# Side-Chain Swaps in a Minibinder for a Claviceps Hemerythrin-Like Protein

The target is a hemerythrin-like domain-containing protein from Claviceps.

Target sequence: MARESTPPHQNGDHMSDREYTIFNRLAETMEQYHDYFRRNYDFIYNAARTSRRPRHLTEEEFLLSAISLVDEINGHHTTEETHIFPHLATRMPEFDSRRGQLVQQHAVIHRGLVDFEDYVQDCLNGQVLEMDVLREKMDSWGSALMQHMDEEVRMLKADRMIRIWTKDEMQHLPI

Starting binder sequence: KKKDDDDEDRELLYLFFLFLFLFFKLLIKYYNKNPDDDDNDGGVFFMRREFRSLKKYFKSHVKDRGDFRRFR

This is the structural model for those sequences.
Amino acid sequence: MARESTPPHQNGDHMSDREYTIFNRLAETMEQYHDYFRRNYDFIYNAARTSRRPRHLTEEEFLLSAISLVDEINGHHTTEETHIFPHLATRMPEFDSRRGQLVQQHAVIHRGLVDFEDYVQDCLNGQVLEMDVLREKMDSWGSALMQHMDEEVRMLKADRMIRIWTKDEMQHLPI
Amino acid sequence: KKKDDDDEDRELLYLFFLFLFLFFKLLIKYYNKNPDDDDNDGGVFFMRREFRSLKKYFKSHVKDRGDFRRFR
């Protein structure tokens, strides 16, 4: 007799709340980093799109905030590639350093960040800031970053991780 | 002597990566607790200023930058 009023459960996918917390840990941690990057990207992008710098920031402070975002994205990707992805790559080929999808996406994003950072540095060194140019530079890497962040979290969700790792192994993954 | 310089560069790179890891944990913890921090005197602006100083120090003292090449 089926219980039609209860949402279906798959026998292999049942998780307690504690088990879900364990298996979803990496996805939730990555989402916290990604929320920070989205909000900081949007802060700069909206100023550029509207040609209205926030009144509490000088132009130098605004441009330095853009440099900080570049450094923070590059730092996060470097930390992942150095200290996190090698452990995941033992069972998840998408994290492999040579041919893994995520490292290749980091490289694409980095190339756009180089071009963006060069423009911001030129403005810090005296080039007149043009907000349309800044927005255009941000467009060149922003969608790649957003797509990468969504894909990374999706790969780390509990419903995938439970099929790959034990609970004990999850607690020893470095993040 | 050259071997000693290579060892020193590896130690500086290791220390910077450790700092980077801890810096992000602290930054995100602060940001999650203070989501409305938009003040230019706020904690995020202070942490970013300190990061820029450390990046500048690292760039001036590491001869072979290795995996640090992203930081320009």

Every structure here is a computed model of the two proteins together, and every binding outcome is a prediction rather than a measurement.

## Design 1

The starting binder receives two swaps, R to D at position 48 and R to H at position 70. Predicted binding is greatly reduced. In the binder's third helix, R48 hydrogen-bonds to target Y36 and N40, rests against S68 and forms a salt bridge with E72. Binder R70, in a loop, pairs with target E81 and contacts N74, T78 and H110.

The variant cannot be placed reliably on the target. Losing two positive charges near acidic partners is a plausible cause, though neither swap is tested alone here. The starting binder remains the working design.

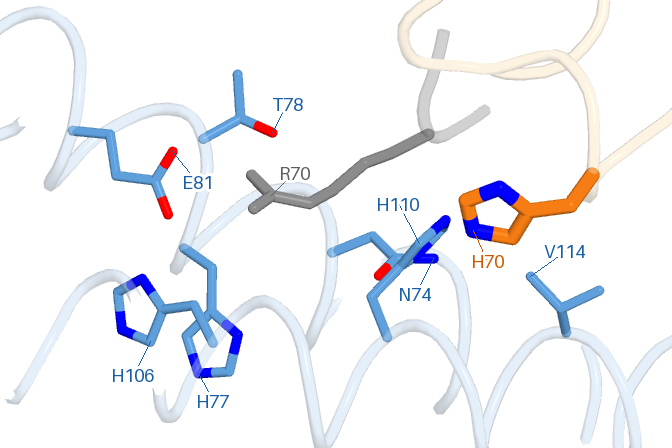
R to H at position 70, overlaid on the earlier pose, with the old side chain gray, the new one orange, and target residues including N74, T78 and E81 blue. Dashes in these pictures mark polar contacts in a single prediction; only those that persist from model to model count as bonds in the text.

## Design 2

Swapping F to V at position 45 and R to Q at position 48 is predicted to be very harmful. Binder F45 lies against target L57, whereas the smaller valine finds no lasting partner. Q48 hydrogen-bonds to target Y36 and E72, but it loses N40 and, being neutral, cannot form the salt bridge. Either swap could be responsible.

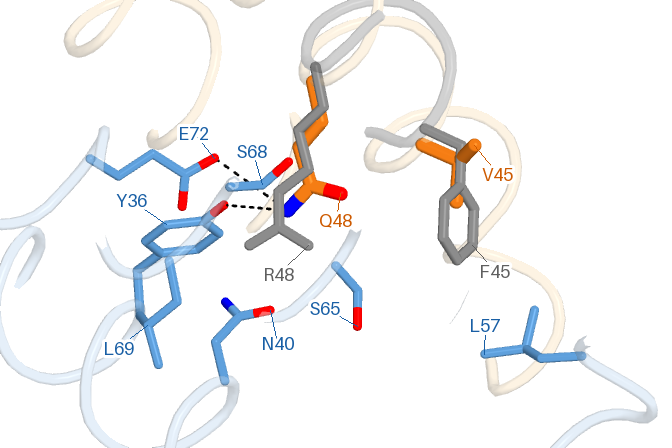
R to Q at position 48 and F to V at position 45, with target Y36, N40, L57 and E72.

## Design 3

With F to D at position 21, predicted binding is essentially unchanged. Both side chains only graze target T79 from the binder's first helix, which may explain why such different chemistry is tolerated. The swap is not kept.

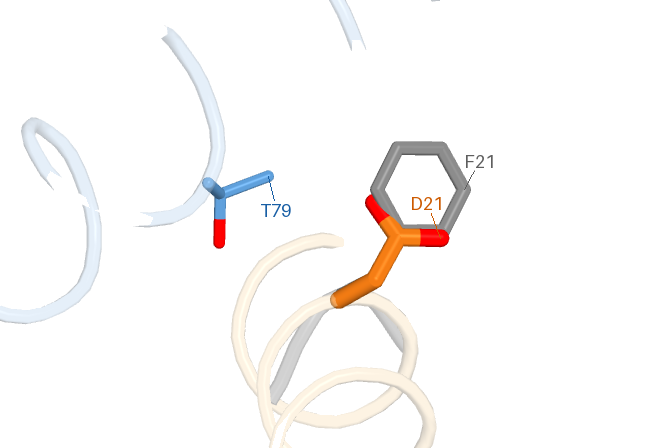
F to D at position 21, beside target T79.

## Design 4

This design combines N to I at position 40 with R to H at position 48, and predicted binding is sharply reduced. The binder's own N40, in a loop, only brushes target H56, L57 and E61. Histidine is shorter than arginine and mostly uncharged, so it probably replaces R48 poorly beside target E72. No dependable model of the new contacts emerges, and the isoleucine may also contribute.

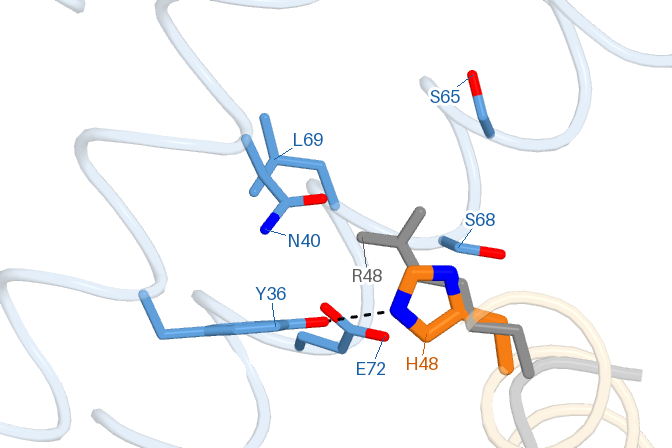
R to H at position 48, with target Y36, N40, S68 and E72.

## Design 5

Together, F to Q at position 17 and N to F at position 32 are predicted to be helpful. Both lie in the binder's first helix. F17 sits against target T78, while Q17 only skims T82 and H83. Farther along, binder N32 hardly reaches target Q32, but F32 nestles against Q32, D35, Y36 and R39.

An aromatic ring can cover both a tyrosine and the carbon-rich stems of polar side chains. That added packing is a likely source of the gain, although the two swaps are not separated. Both enter the working design.

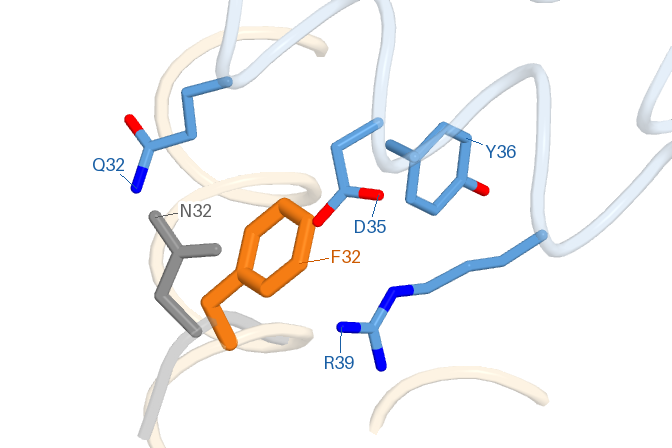
N to F at position 32, with target Q32, D35, Y36 and R39.

## Design 6

Swapping K to Y at position 55 improves predicted binding. From the binder's third helix, K55 lies against target D71 and forms a salt bridge with it. Tyrosine gives up the charge pair but keeps the packing, suggesting that a broad ring serves this spot better than a flexible charged chain.

Other contacts adjust and may contribute: binder F24 gains target Y36 and F37 while losing G75, and binder F51 gains target E72. Y55 joins Q17 and F32 in the working design.

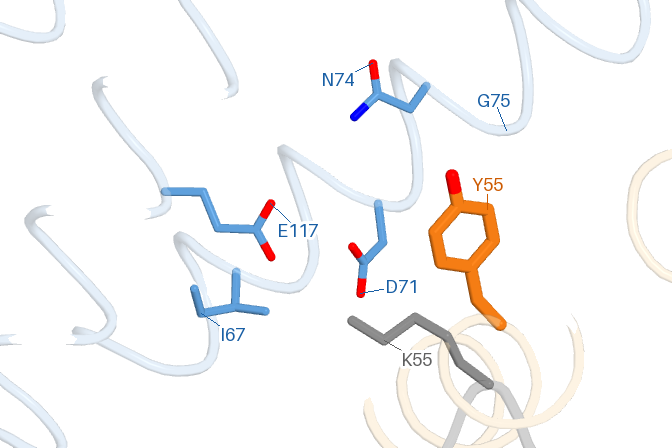
K to Y at position 55, with target I67, D71 and N74.

## Design 7

The pair F to H at position 24 and R to H at position 52 is predicted to be harmless. Binder F24 sits among target Y36, F37, E72 and H76. H24 keeps most of these neighbors, trading H76 for Y33, perhaps because it is also a flat ring. Binder R52 lies along target L64 and I67 and hydrogen-bonds to S68, whereas H52 bonds to D71. With no clear gain, neither swap is carried forward.

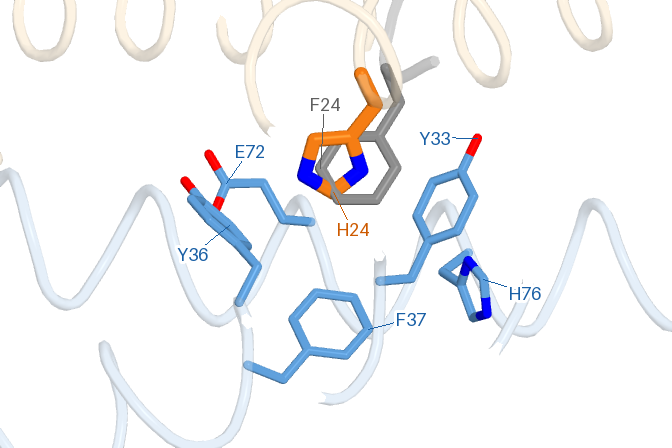
F to H at position 24, among target Y33, Y36, F37, E72 and H76.

## Design 8

After L to S at position 18 and R to Q at position 48, predicted binding is much reduced. Binder L18 has no stable target contact, and serine only grazes target H83. Q48 retains the hydrogen bonds to target Y36 and N40 but loses the S68 packing and E72 salt bridge. Hydrogen bonds alone may be insufficient here, although serine could also weaken the binder's first helix.

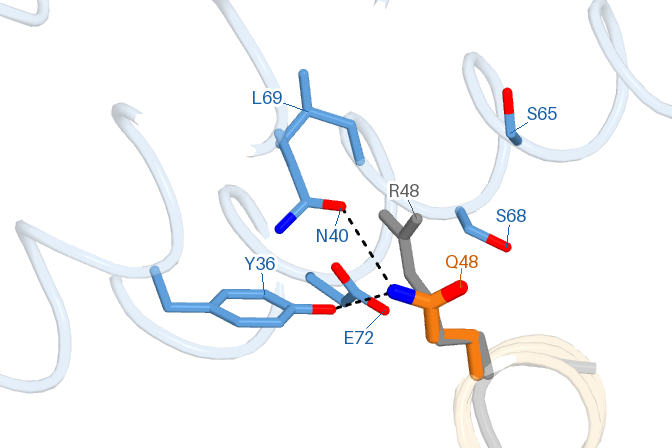
R to Q at position 48, with target Y36, N40, S68 and E72.

## Design 9

A single swap, L to A at position 27, is predicted to be very harmful. Binder L27 makes only glancing contact with target Y36 and E72, yet the alanine variant has no reliable bound arrangement. These contacts do not explain the loss. Leucine may support the binder's fold or hold neighboring interface side chains in place.

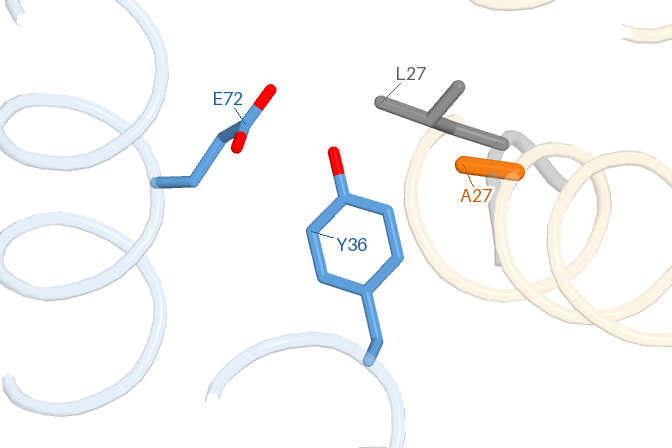
L to A at position 27, overlaid on the earlier pose beside target Y36 and E72.

## Design 10

On its own, R to H at position 52 leaves predicted binding about the same. As in design 7, contacts with target L64, I67 and S68 give way to a hydrogen bond with D71, which may compensate for them. The working design keeps R52.

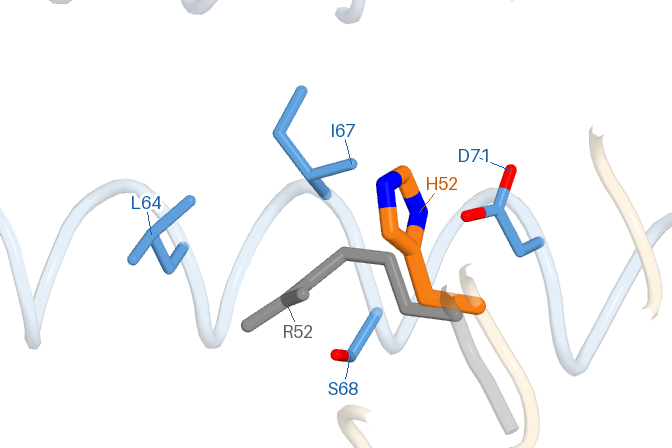
R to H at position 52, with target L64, I67, S68 and D71.

## Design 11

Combining L to Q at position 20 with R to Q at position 48 strongly reduces predicted binding. Binder L20 covers target G75 and T78, and R48 pairs with target E72. The variant's placement is too uncertain to assign contacts, but it sacrifices both a nonpolar surface and a positive charge, and either could matter.

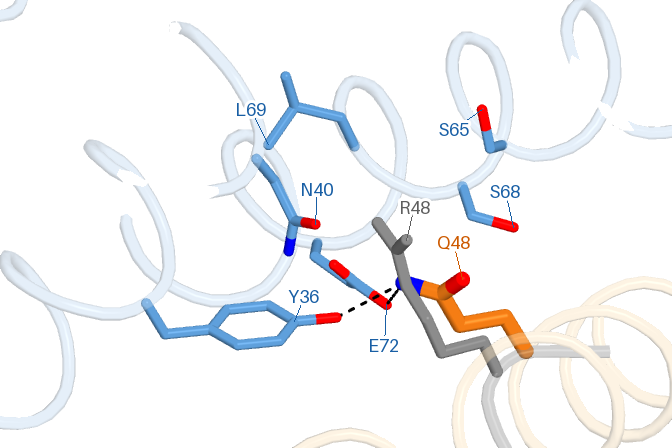
R to Q at position 48, near target Y36, N40 and E72.

## Design 12

Here the only swap is R to N at position 48, and it is predicted to be highly harmful. No trustworthy complex results. Asparagine can form hydrogen bonds, but it is neutral and probably too short to link target Y36, N40 and E72 as arginine does. Replacing R48 is thus enough by itself to cause a large predicted loss.

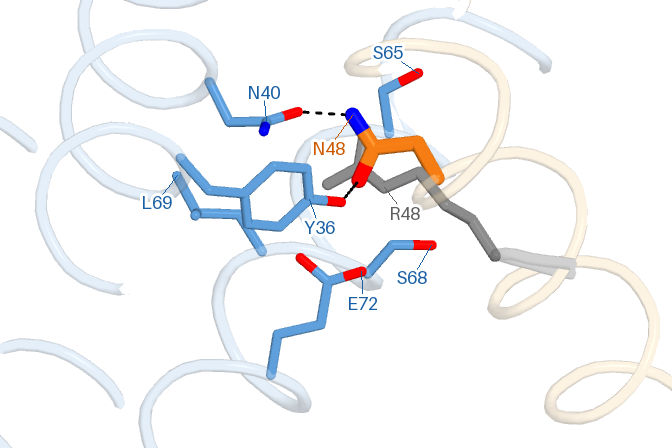
R to N at position 48, with target Y36, N40, S68 and E72.

## Design 13

With K to F at position 25 and R to E at position 48, predicted binding is greatly reduced. Binder K25 only brushes target Y33 and I175, while R48 is closely engaged with target E72. The variant has no convincing placement. Repulsion between the new glutamate and E72 is a reasonable explanation, though the effect of F25 is unresolved.

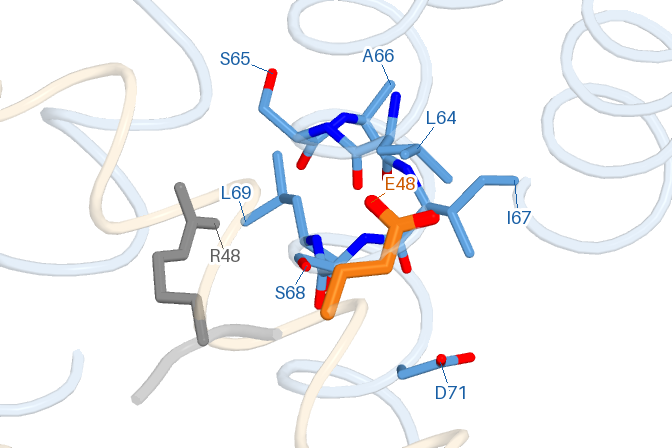
R to E at position 48, overlaid on the earlier pose near target L64, S65, S68 and D71.

## Design 14

Swapping K to G at position 56 is predicted to be very harmful. Binder K56 lightly touches target I67 and D71, and glycine holds no steady contact. The binder also shifts: its K59 gains salt bridges to target D71 and E117, but its F24, I28 and F32 all lose their packing against target Y36.

Glycine tends to destabilize helices, so a looser third helix may disturb the wider interface. The new charge pairs apparently do not make up for this.

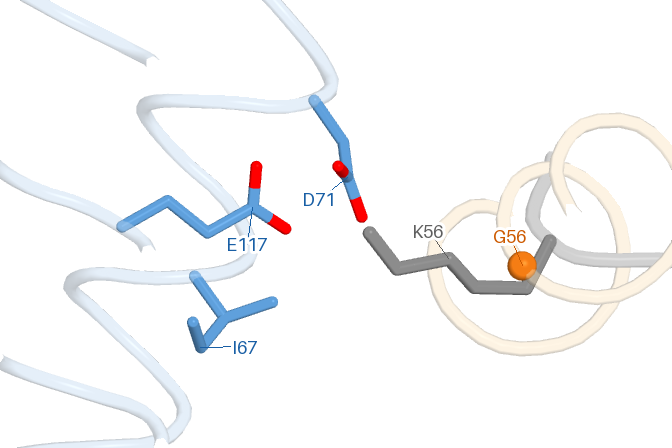
K to G at position 56, with target I67, D71 and E117.

## Design 15

Two rings gain a hydroxyl through F to Y at position 21 and F to Y at position 32. Predicted binding is sharply reduced. Binder Y21 keeps target T79 but loses I175. Binder Y32 hydrogen-bonds to target D35 and the backbone of Q32, but of the phenylalanine's packing partners it retains only Q32.

The new bonds may draw the ring away from target Y36 and R39. The tolerance of position 21 in design 3 also points toward position 32, but that test involves a different side chain and an earlier binder.

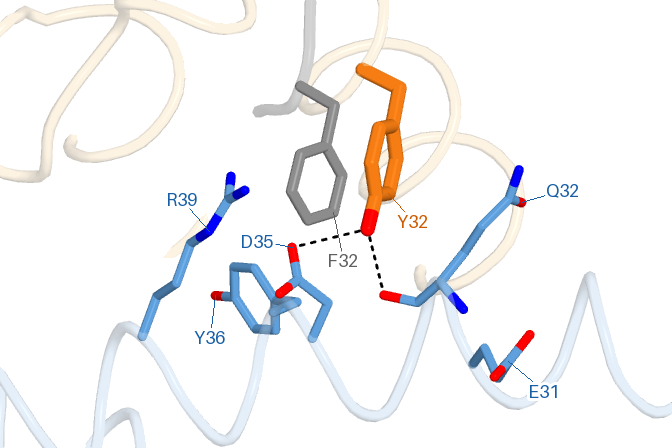
F to Y at position 32, with target Q32, D35, Y36 and R39.

## Design 16

Made alone, R to D at position 48 greatly reduces predicted binding. A short acid replaces the long, positive partner of target E72, and the complex cannot be modeled with confidence. Repulsion may contribute, but neutral asparagine also fares badly, so lost reach and positive charge are the more general explanation.

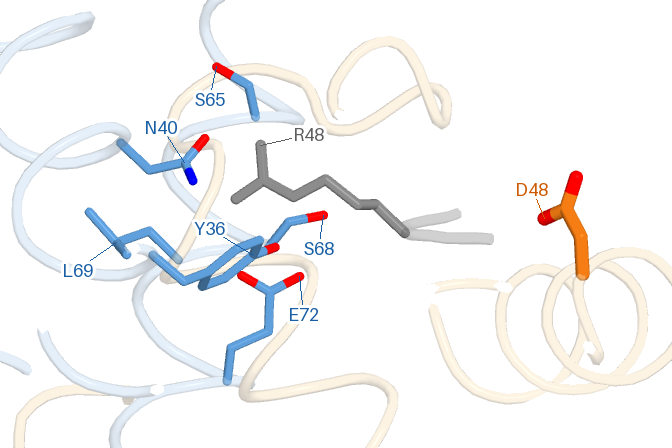
R to D at position 48, overlaid on the earlier pose with target Y36, N40 and E72.

## Design 17

The swap F to V at position 51 is predicted to be highly harmful. From the binder's third helix, F51 lies across target D71 and E72, while the valine variant yields no dependable bound structure. Valine is probably too small to cover this surface, and its branched shape is less suited to a helix.

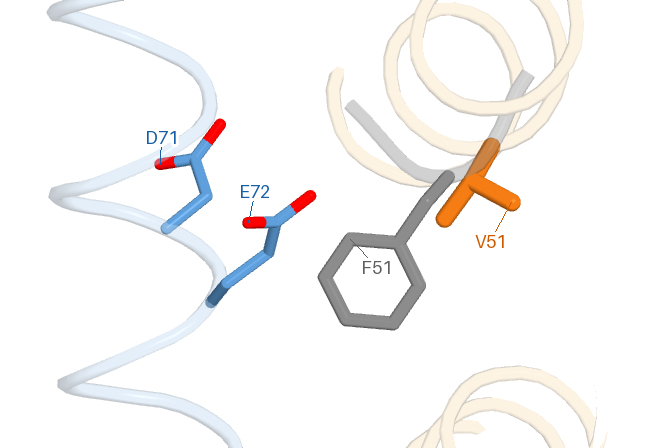
F to V at position 51, beside target D71 and E72.

## What the target wants from a binder

The best binder overall is design 6, carrying F to Q at position 17, N to F at position 32 and K to Y at position 55. Its predicted binding is greatly improved over the start, and its interface is modeled with confidence.

Final binder sequence: KKKDDDDEDRELLYLFQLFLFLFFKLLIKYYFKNPDDDDNDGGVFFMRREFRSLYKYFKSHVKDRGDFRRFR

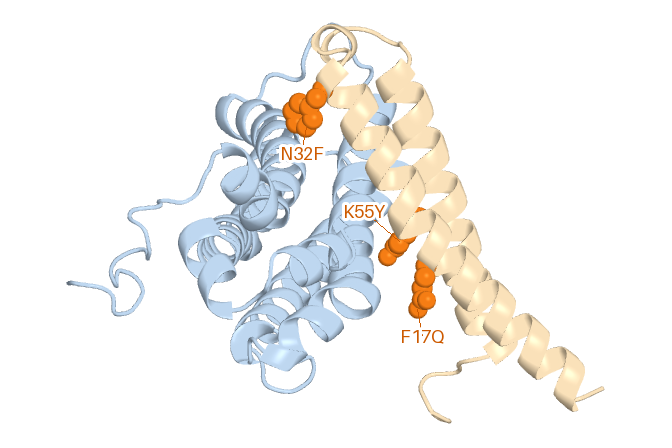
The whole final complex, with the target pale blue, the binder pale orange and the side chains that differ from the start as orange spheres.

The predictions most consistently favor arginine at binder position 48, where a long, positive side chain links target Y36, N40, S68 and E72. They also favor broad packing around target Y36, supplied by binder F24, I28, Y31 and F32, and aromatic rings at binder positions 51 and 55 against target D71. Binder L20 and F21 extend the modeled interface toward target G75, T78 and T79.

Histidine is tolerated at binder position 52, alone or together with histidine at 24, and the starting binder accepts aspartate at 21. The predictions disfavor every tested replacement of R48, shrinking L27 or F51, glycine at 56, and tyrosines at 21 and 32 together. They favor preserving both the main contacts and the lightly touching residues that may hold those contacts in place.